Designing an antibody Fv against Immunity protein 50

The site on Immunity protein 50 from Streptomyces posed a problem of mixed chemistry. Its helices, strands and loops placed hydrophobic side chains among amides and charges of both signs, so a binder had to cover nonpolar surface without leaving polar groups cut off from water and unpaired.

The target sequence, possibly one domain of the protein, was: MQWITLLNNPEGINAIYLQDPPDLHGVRIHEVSLQVEGPTLKLRFDLPAHPDHPPRKWLAQKYNTVQVELSFSGLKSISLSGFGTDISTDVSLTGEDGVNVKATSAGFHLQANATTAFVSKLSAYANEL

The starting Fv was: VH: EVQLQESGPSLVKPSQTLSLTCSVTGDSDSFFYWSWIRKFPGNKLEYMGYIDLLDKTYYHPSLKSRISITRDTSKNQHYLQLSSVTTEDTATYYCANNILEYWGEGTLVTVSA VL: DIVLTQSPATLSVTPGDSVSLSCRASQSVGTNLHWYQQKSHESPRLLIKYASVRNSGIPSRFSGSGSGTDFTLSINSVETEDFGMYFCQQGKNKPYTFGGGTKLEIK

Backbone model:
């Protein structure tokens, strides 16, 4: 659960799981975005576990997959290589001198350091199983 | 493109219940909190409380006995009720989201006999 | 409750001056500190979130810095539309609290 404790606004994610939100193992990356404003890195991915305490609206729509966008702002450094159309990776956050994010897999490398990290979007959708 | 708008009476008598509605247009599915804030004469701001996406509430301790925040997701609205008002509740009331990224226009509520 | 102390209470400046506004928290809020501008007859507008993150659409002359207990909002080359009230707000611990404000006025 280390990654969630490094976010400034973890409450939305914490609310939709009865116990702890999942560790970020083998997550599917949908988007990596760099913005001059901040500078900011945005990382959008699906959480690897279905919500077990979902809002009533999500139950009514039969949504089973949670998608998160994390923003890392005040970027001090970034290294990104090996981008593609199908990225599965572990994502690790650590709290040394701000927030560090690392996601490395075969053919993909992302590492960044920022002053702050927060959830910029939380949504859900129905994914076929 | 997200817009919030407060509505309700501008004058309330002491001991009555103040009731306000916040209407949200645009994409509110990304909101985690639906909040109420008030600004007193003299520029003092108070965070009154919120309701979250699971309909759980948080209220400022000084208001806990008198405040109710509710919402209706089908109408994209959330509501403030503040009971047993006094002249000290005269303020401009704002609704807002999350970490107060979007604010309504505000509505002045005067509590007077 | 976390008390946020803003100083100075009033800043009188000429357009073109650069200024710094202070917000001090009675205990650490990490980076969970936000800055708002409120002009007369308007709603508050989020300028800076999480101590240093400029909100969308906010001019680059506004910047924020600090962590823990000491925070600064800087305005480089104040423009006439910048005059008004500035508030800090912490979102780390409930109850969430605001500072008393700094009035930025024309000299």
């Amino acid at each position: 659960m280390q990654w969630i404790t490094l976010l400034n606004n973890p409450e939305g994610i914490n609310a939709i799981y009865l116990q702890d939100p999942p560790d970020l193992h083998g997550v599917r990356i949908h988007e990596v975005s760099l913005q001059v404003e901040g500078p900011t890195l945005k990382l959008r991915f699906d959480l690897p576990a279905h919500p077990d305490h979902p809002p009533r609206k999500w139950l009514a729509q039969k949504y089973n997959t949670v998608q998160v966008e994390l923003s890392f702002s005040g970027l001090k450094s970034i290294s990104l290589s090996g981008f593609g159309t199908d990225i599965s990776t572990d994502v690790s956050l650590t709290g040394e001198d701000g927030v560090n994010v690392k996601a490395t897999s075969a053919g993909f490398h992302l590492q960044a350091n920022a002053t702050t990290a927060f959830v910029s979007k939380l949504s859900a959708y129905a994914n076929e199983l | 493109e997200v817009q919030l708008q407060e509505s309700g009476p501008s004058l309330v008598k002491p001991s009555q219940t103040l009731s306000l509605t916040c209407s949200v247009t645009g994409d509110s599915d990304s909101f985690f909190y639906w909040s109420w804030i008030r600004k007193f004469p003299g520029n003092k701001l108070e965070y009154m409380g919120y309701i979250d996406l699971l309909d759980k509430t948080y209220y400022h301790p000084s208001l806990k006995s008198r405040i109710s925040i509710t919402r209706d997701t089908s109408k994209n609205q959330h509501y403030l009720q503040l009971s047993s008002v006094t002249t000290e509740d005269t303020a401009t009331y704002y609704c807002a989201n999350n970490i107060l990224e979007y604010w309504g226009e505000g509505t002045l509520v005067t509590v007077s006999a | 409750d976390i008390v946020l102390t803003q100083s100075p209470a009033t800043l009188s400046v000429t357009p073109g001056d650069s200024v710094s506004l202070s917000c001090r928290a009675s205990q650490s809020v990490g980076t969970n500190l936000h800055w708002y501008q409120q002009k007369s007859h308007e709603s508050p507008r989020l300028l800076i979130k999480y101590a240093s993150v400029r909100n969308s659409g906010i001019p680059s002359r506004f910047s924020g810095s600090g962590s823990g207990t000491d925070f600064t909002l800087s305005i480089n080359s104040v423009e006439t539309e910048d005059f008004g009230m500035y508030f800090c707000q912490q979102g780390k611990n409930k109850p969430y609290t605001f500072g008393g404000g700094t009035k930025l006025e024309i000299k």

Nothing was tested at the bench, and all structures and effects on binding were computed. Numbering ran sequentially along each chain, without an antibody numbering scheme. Each variant was made from and compared with the template, meaning the best design up to that point.

Heavy-chain Y33M replaced a CDR-H1 tyrosine that hydrogen-bonded to target E11 and lay against it. The substitution was predicted to be damaging. Methionine found no stable contact with the target, probably because it offered neither a hydroxyl for the glutamate nor a flat ring to rest on.

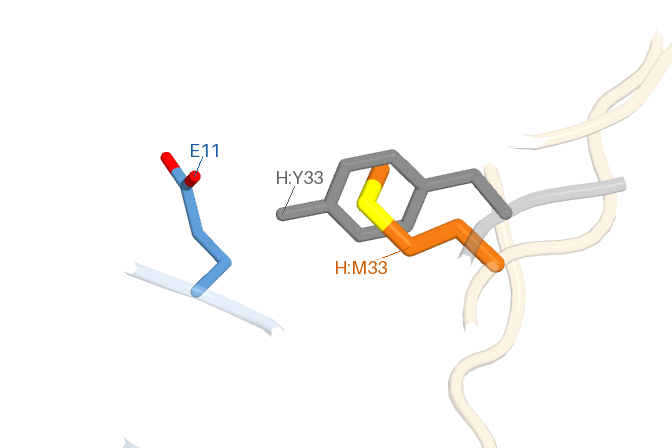
Heavy-chain Y33M is shown with target E11, with the old side chain in gray, the new one in orange and the target in blue. Throughout, dashed lines are the polar contacts of just the one model drawn; the discussion ignores those that don't recur across predictions.

Light-chain K49W changed a framework lysine that rested against target F118. The result was a predicted loss. Tryptophan kept that contact and reached target S120, but light-chain N32 lost its hydrogen bond to the backbone of target N8. The bulky ring may have disturbed its neighbors.

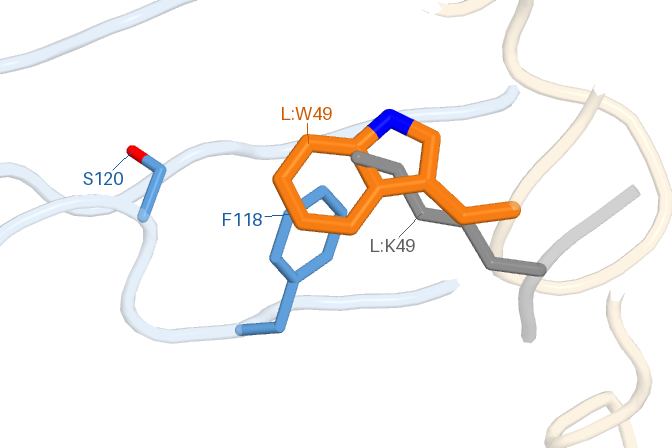
Light-chain K49W is shown with target F118 and S120.

Heavy-chain S30D altered a CDR-H1 serine that had no persistent contact with the target. It was predicted to be advantageous, and the variant became the template. Aspartate only grazed target K121, so the benefit may have come from longer-range attraction between opposite charges.

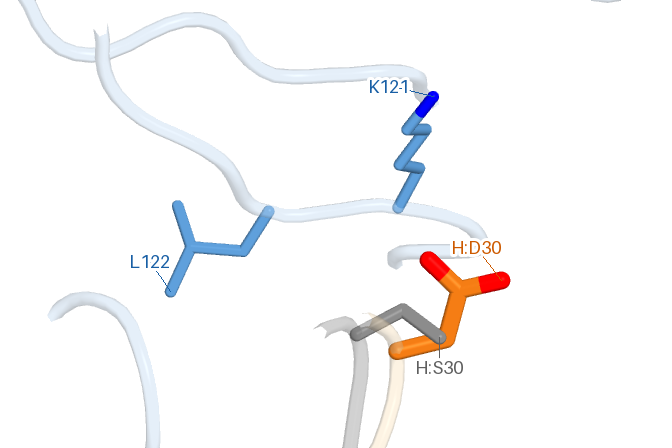
Heavy-chain S30D is shown with target K121 and L122.

In CDR-L1, light-chain N32T replaced an asparagine that lay against target N8 and hydrogen-bonded to its backbone. A large predicted loss followed. Threonine still bonded to that residue, but the backbone bond and the packing were gone. Its shorter, branched side chain probably could not reproduce the geometry of the amide.

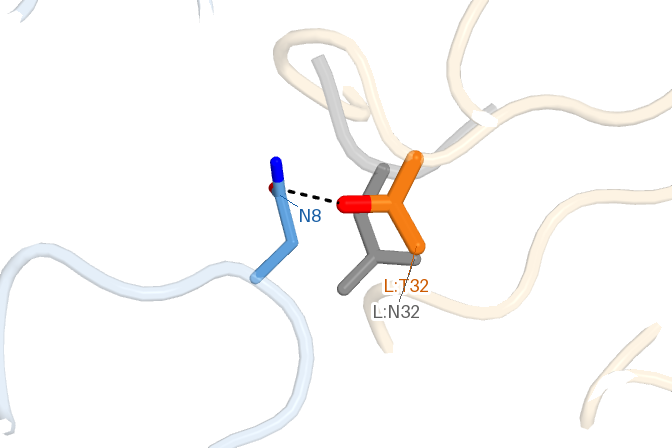
Light-chain N32T is shown with target N8.

Light-chain Y96L exchanged a CDR-L3 tyrosine that only brushed target E11. The change was predicted to be neutral and was not kept. Leucine made no lasting target contact, which suggested that the original one had contributed little.

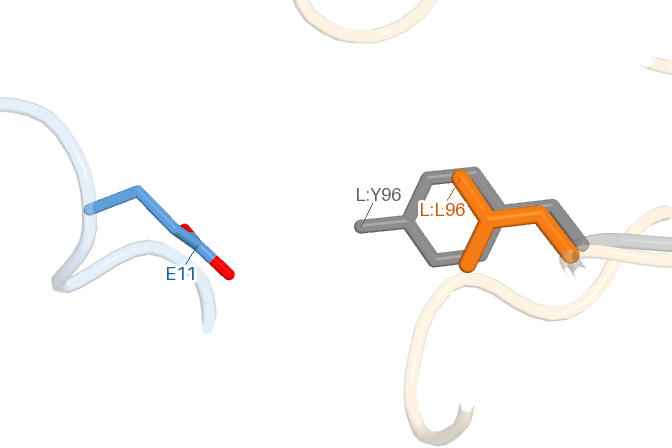
Light-chain Y96L is shown with target E11.

Light-chain K49L put an aliphatic side chain in place of the framework lysine beside target F118. This was predicted to be strongly deleterious. Leucine still met target F118, and heavy-chain D30 settled against target K121. However, light-chain T31 lost its packing against target T116, light-chain N32 its backbone bond to target N8, and light-chain R54 its salt bridge to target E37. The lysine's charge or flexibility may have helped to seat the surrounding loops.

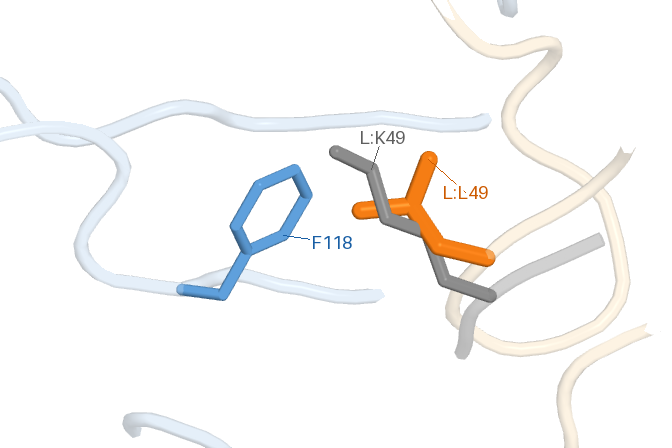
Light-chain K49L is shown with target F118.

Heavy-chain L53I moved the branch point of a CDR-H2 side chain that sat against target P55. It was predicted to be tolerated, with no clear change, and the template stayed as it was. Isoleucine held the same proline, while heavy-chain F32 picked up a contact with target W58. Either isomer seemed to supply enough nonpolar surface.

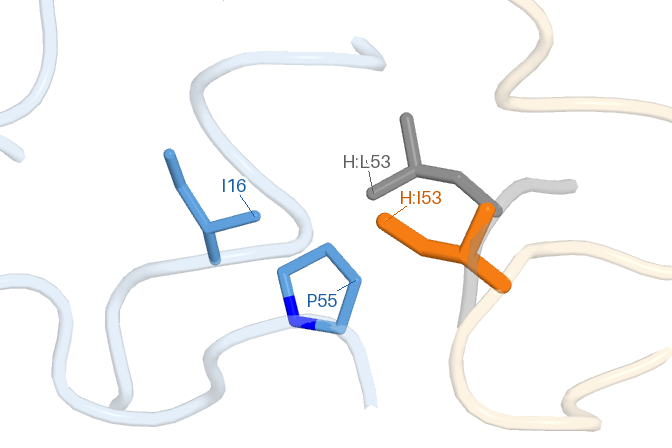
Heavy-chain L53I is shown with target I16 and P55.

Heavy-chain Y33Q placed an amide where the template's CDR-H1 tyrosine leaned on target E11. The variant gave a predicted loss. Glutamine scarcely reached the glutamate, and the salt bridge from light-chain R54 to target E37 disappeared. Taken with the methionine result, this suggested that a flexible chain, polar or not, was a poor stand-in for the ring.

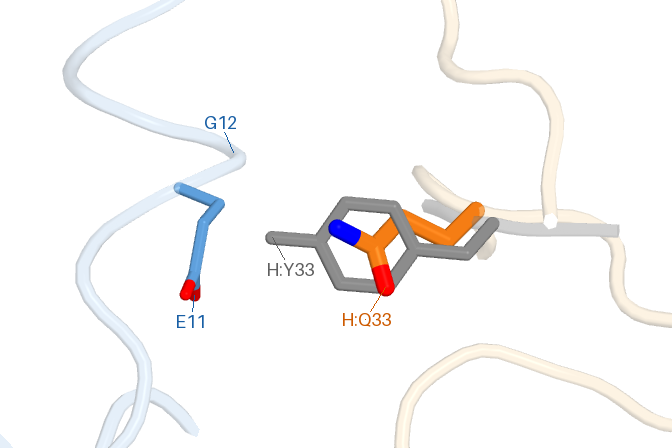
Heavy-chain Y33Q is shown with target E11 and G12.

Light-chain N32D converted the CDR-L1 amide that bonded to the backbone of target N8 into a carboxylate. It was predicted to be severely damaging. Aspartate kept only a glancing contact there, and light-chain K49 and V53 both came away from target F118. Although similar in shape to asparagine, a charged aspartate side chain cannot donate a hydrogen bond, which probably mattered here.

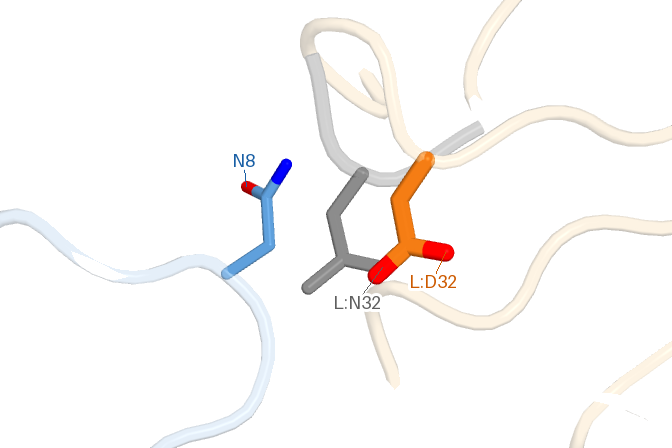
Light-chain N32D is shown with target N8.

Light-chain Y50Q removed a CDR-L2 ring that lay across target N8 and F118. The predicted loss was large. Glutamine hydrogen-bonded to target N8 and still touched target F118, but the Fv shifted on the target, and heavy-chain Y33 gained a bond to the backbone of target E11. The new bonds apparently could not replace a broad, rigid aromatic surface.

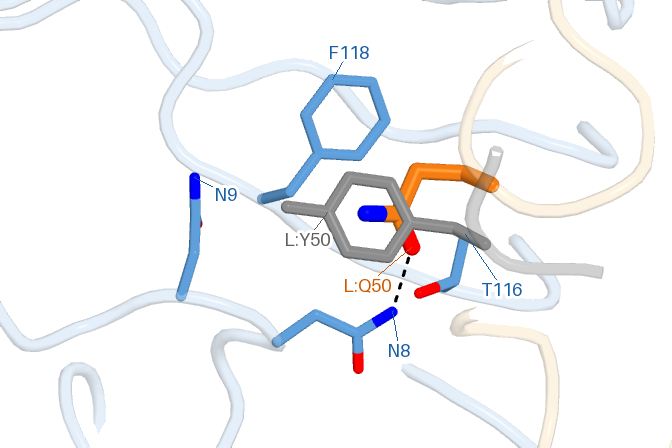
Light-chain Y50Q is shown with target N8, N9, T116 and F118.

Light-chain T31H enlarged a CDR-L1 residue that hydrogen-bonded to target N8 and T116 and also nestled against the latter. The substitution was predicted to be highly deleterious. Histidine stayed against target T116 but made neither bond. A small hydroxyl probably fitted between the two partners in a way that an imidazole could not.

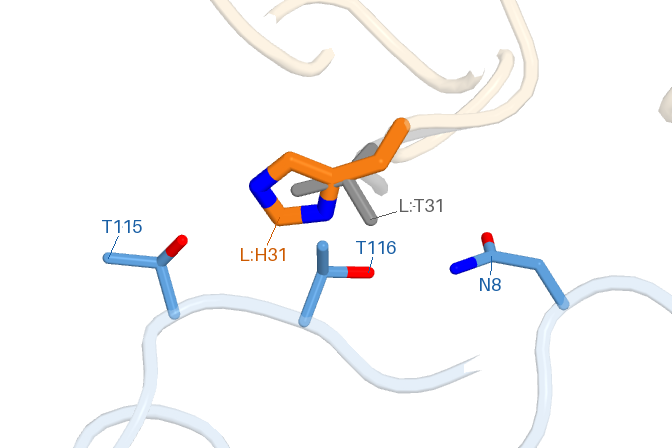
Light-chain T31H is shown with target N8, T115 and T116.

Heavy-chain D52L took the charge from a CDR-H2 position in faint contact with target A15. The predicted effect was neutral, and the aspartate was retained. Leucine lay against target E11 instead, where a nonpolar group beside a charged side chain presumably offered little.

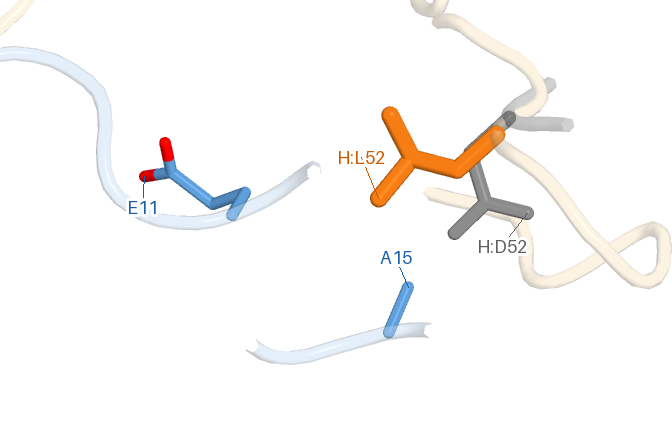
Heavy-chain D52L is shown with target E11 and A15.

Heavy-chain F32W widened a CDR-H1 ring that rested on the target strand residues V119 and L122. It brought a predicted gain and joined heavy-chain S30D in the template. Tryptophan kept both contacts and also reached G12 in a target helix. The larger indole probably filled more of the space left open by glycine's lack of a side chain.

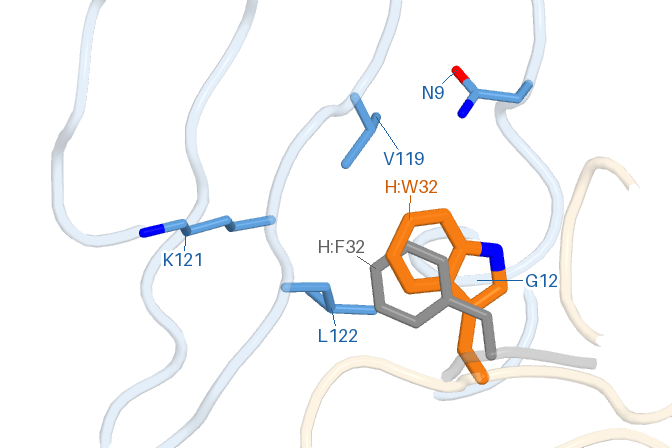
Heavy-chain F32W is shown with target N9, G12, V119, K121 and L122.

Light-chain N32K introduced a long, positive side chain where the CDR-L1 asparagine held the backbone of target N8. It was predicted to be very damaging. Lysine left that partner for a salt bridge with target E11. Light-chain Y50 gained packing against target N9, but light-chain T31 lost both its bond and its packing with target T116. The new ion pair seemingly could not repay the disruption of this polar network.

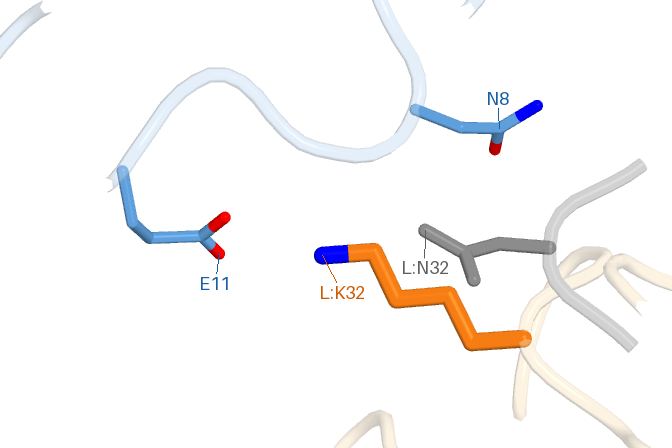
Light-chain N32K is shown with target N8 and E11.

Light-chain Y50E replaced the CDR-L2 tyrosine, which in this template touched target N8, T116 and F118 and hydrogen-bonded to target N9. The outcome was a large predicted loss. Glutamate bonded to target N8 and met target F118, and heavy-chain D30 closed on target K121, but light-chain N32 lost its hold on target N8. As with glutamine, the missing ring was the likely cause.

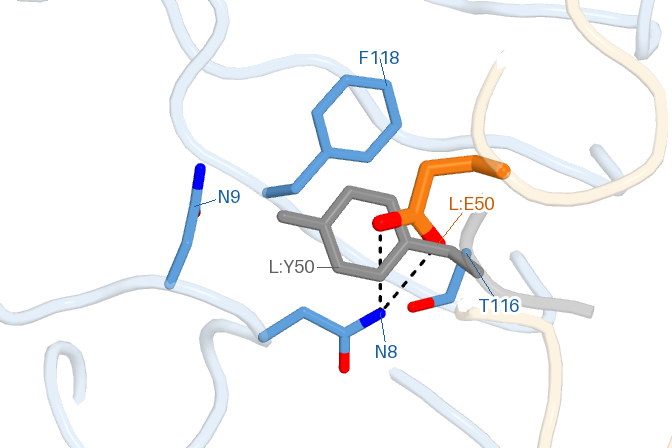
Light-chain Y50E is shown with target N8, N9, T116 and F118.

Heavy-chain L54I reshaped a CDR-H2 side chain that contacted target A15, H53, P54 and P55. It was predicted to be beneficial and was carried into the template. Isoleucine kept all of these except target P54, so the contacts did not explain the gain. Branching closer to the backbone may have suited the shape of the loop.

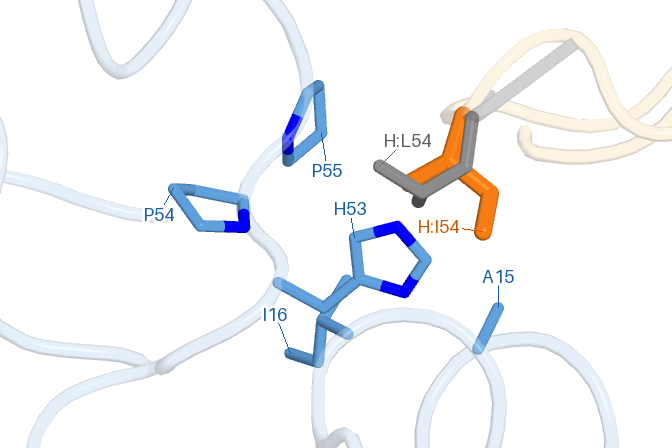
Heavy-chain L54I is shown with target A15, I16, H53, P54 and P55.

Light-chain K49I swapped the framework lysine on target F118 for a branched hydrophobic residue. This was predicted to be deleterious. The local contact survived, but heavy-chain I54 parted from target H53 and light-chain R54 lost its salt bridge to target E37. As with tryptophan and leucine, the cost seemed to arise elsewhere in the interface.

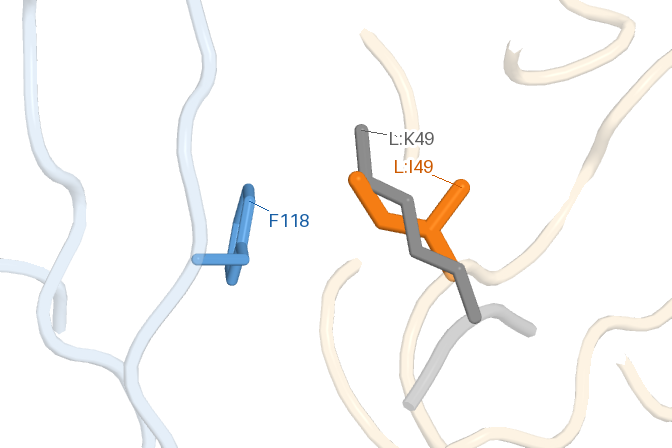
Light-chain K49I is shown with target F118.

The best design combined heavy-chain S30D, F32W and L54I. It showed a large predicted gain over the start, and its interface was modelled with confidence.

Its sequence was: VH: EVQLQESGPSLVKPSQTLSLTCSVTGDSDDFWYWSWIRKFPGNKLEYMGYIDLIDKTYYHPSLKSRISITRDTSKNQHYLQLSSVTTEDTATYYCANNILEYWGEGTLVTVSA VL: DIVLTQSPATLSVTPGDSVSLSCRASQSVGTNLHWYQQKSHESPRLLIKYASVRNSGIPSRFSGSGSGTDFTLSINSVETEDFGMYFCQQGKNKPYTFGGGTKLEIK

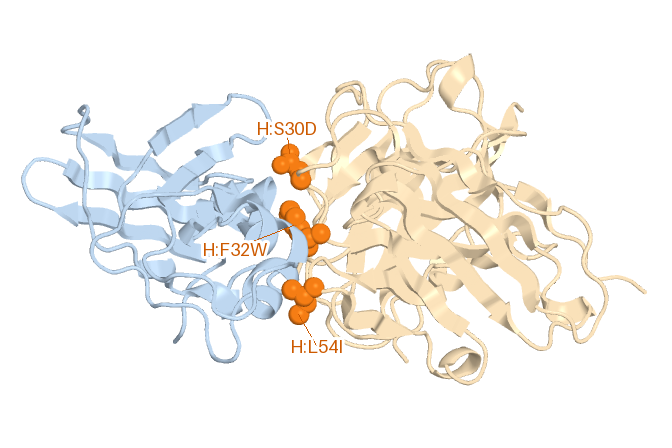
The final complex is shown with the target in pale blue, the binder in pale orange and the side chains that differ from the start as orange spheres.

On the heavy chain, the predictions favored well-shaped nonpolar side chains with acids nearby. Tryptophan at position 32 covered target G12, V119, K121 and L122, and tyrosine at 33 engaged target E11. Either leucine or isoleucine served at 53 against target P55, while isoleucine was preferred at 54, by target A15, H53 and P55. Aspartate was favored at 30, near target K121. Heavy-chain D29 and D55 formed salt bridges with target K57 and R56, respectively, as light-chain R54 did with target E37, although these positions were never varied.

On the light chain, the predictions favored keeping the starting chemistry: threonine at 31 to bond with target N8 and T116, asparagine at 32 for the backbone of target N8, lysine at 49 beside target F118, and tyrosine at 50 across target N8, N9, T116 and F118. Heavy-chain 52 and light-chain 96 each accepted leucine without benefit. The changes to avoid were removing the ring at heavy-chain 33 or light-chain 50, making light-chain 49 hydrophobic, and trading the hydrogen bonds of light-chain 31 and 32 for other contacts, even a salt bridge.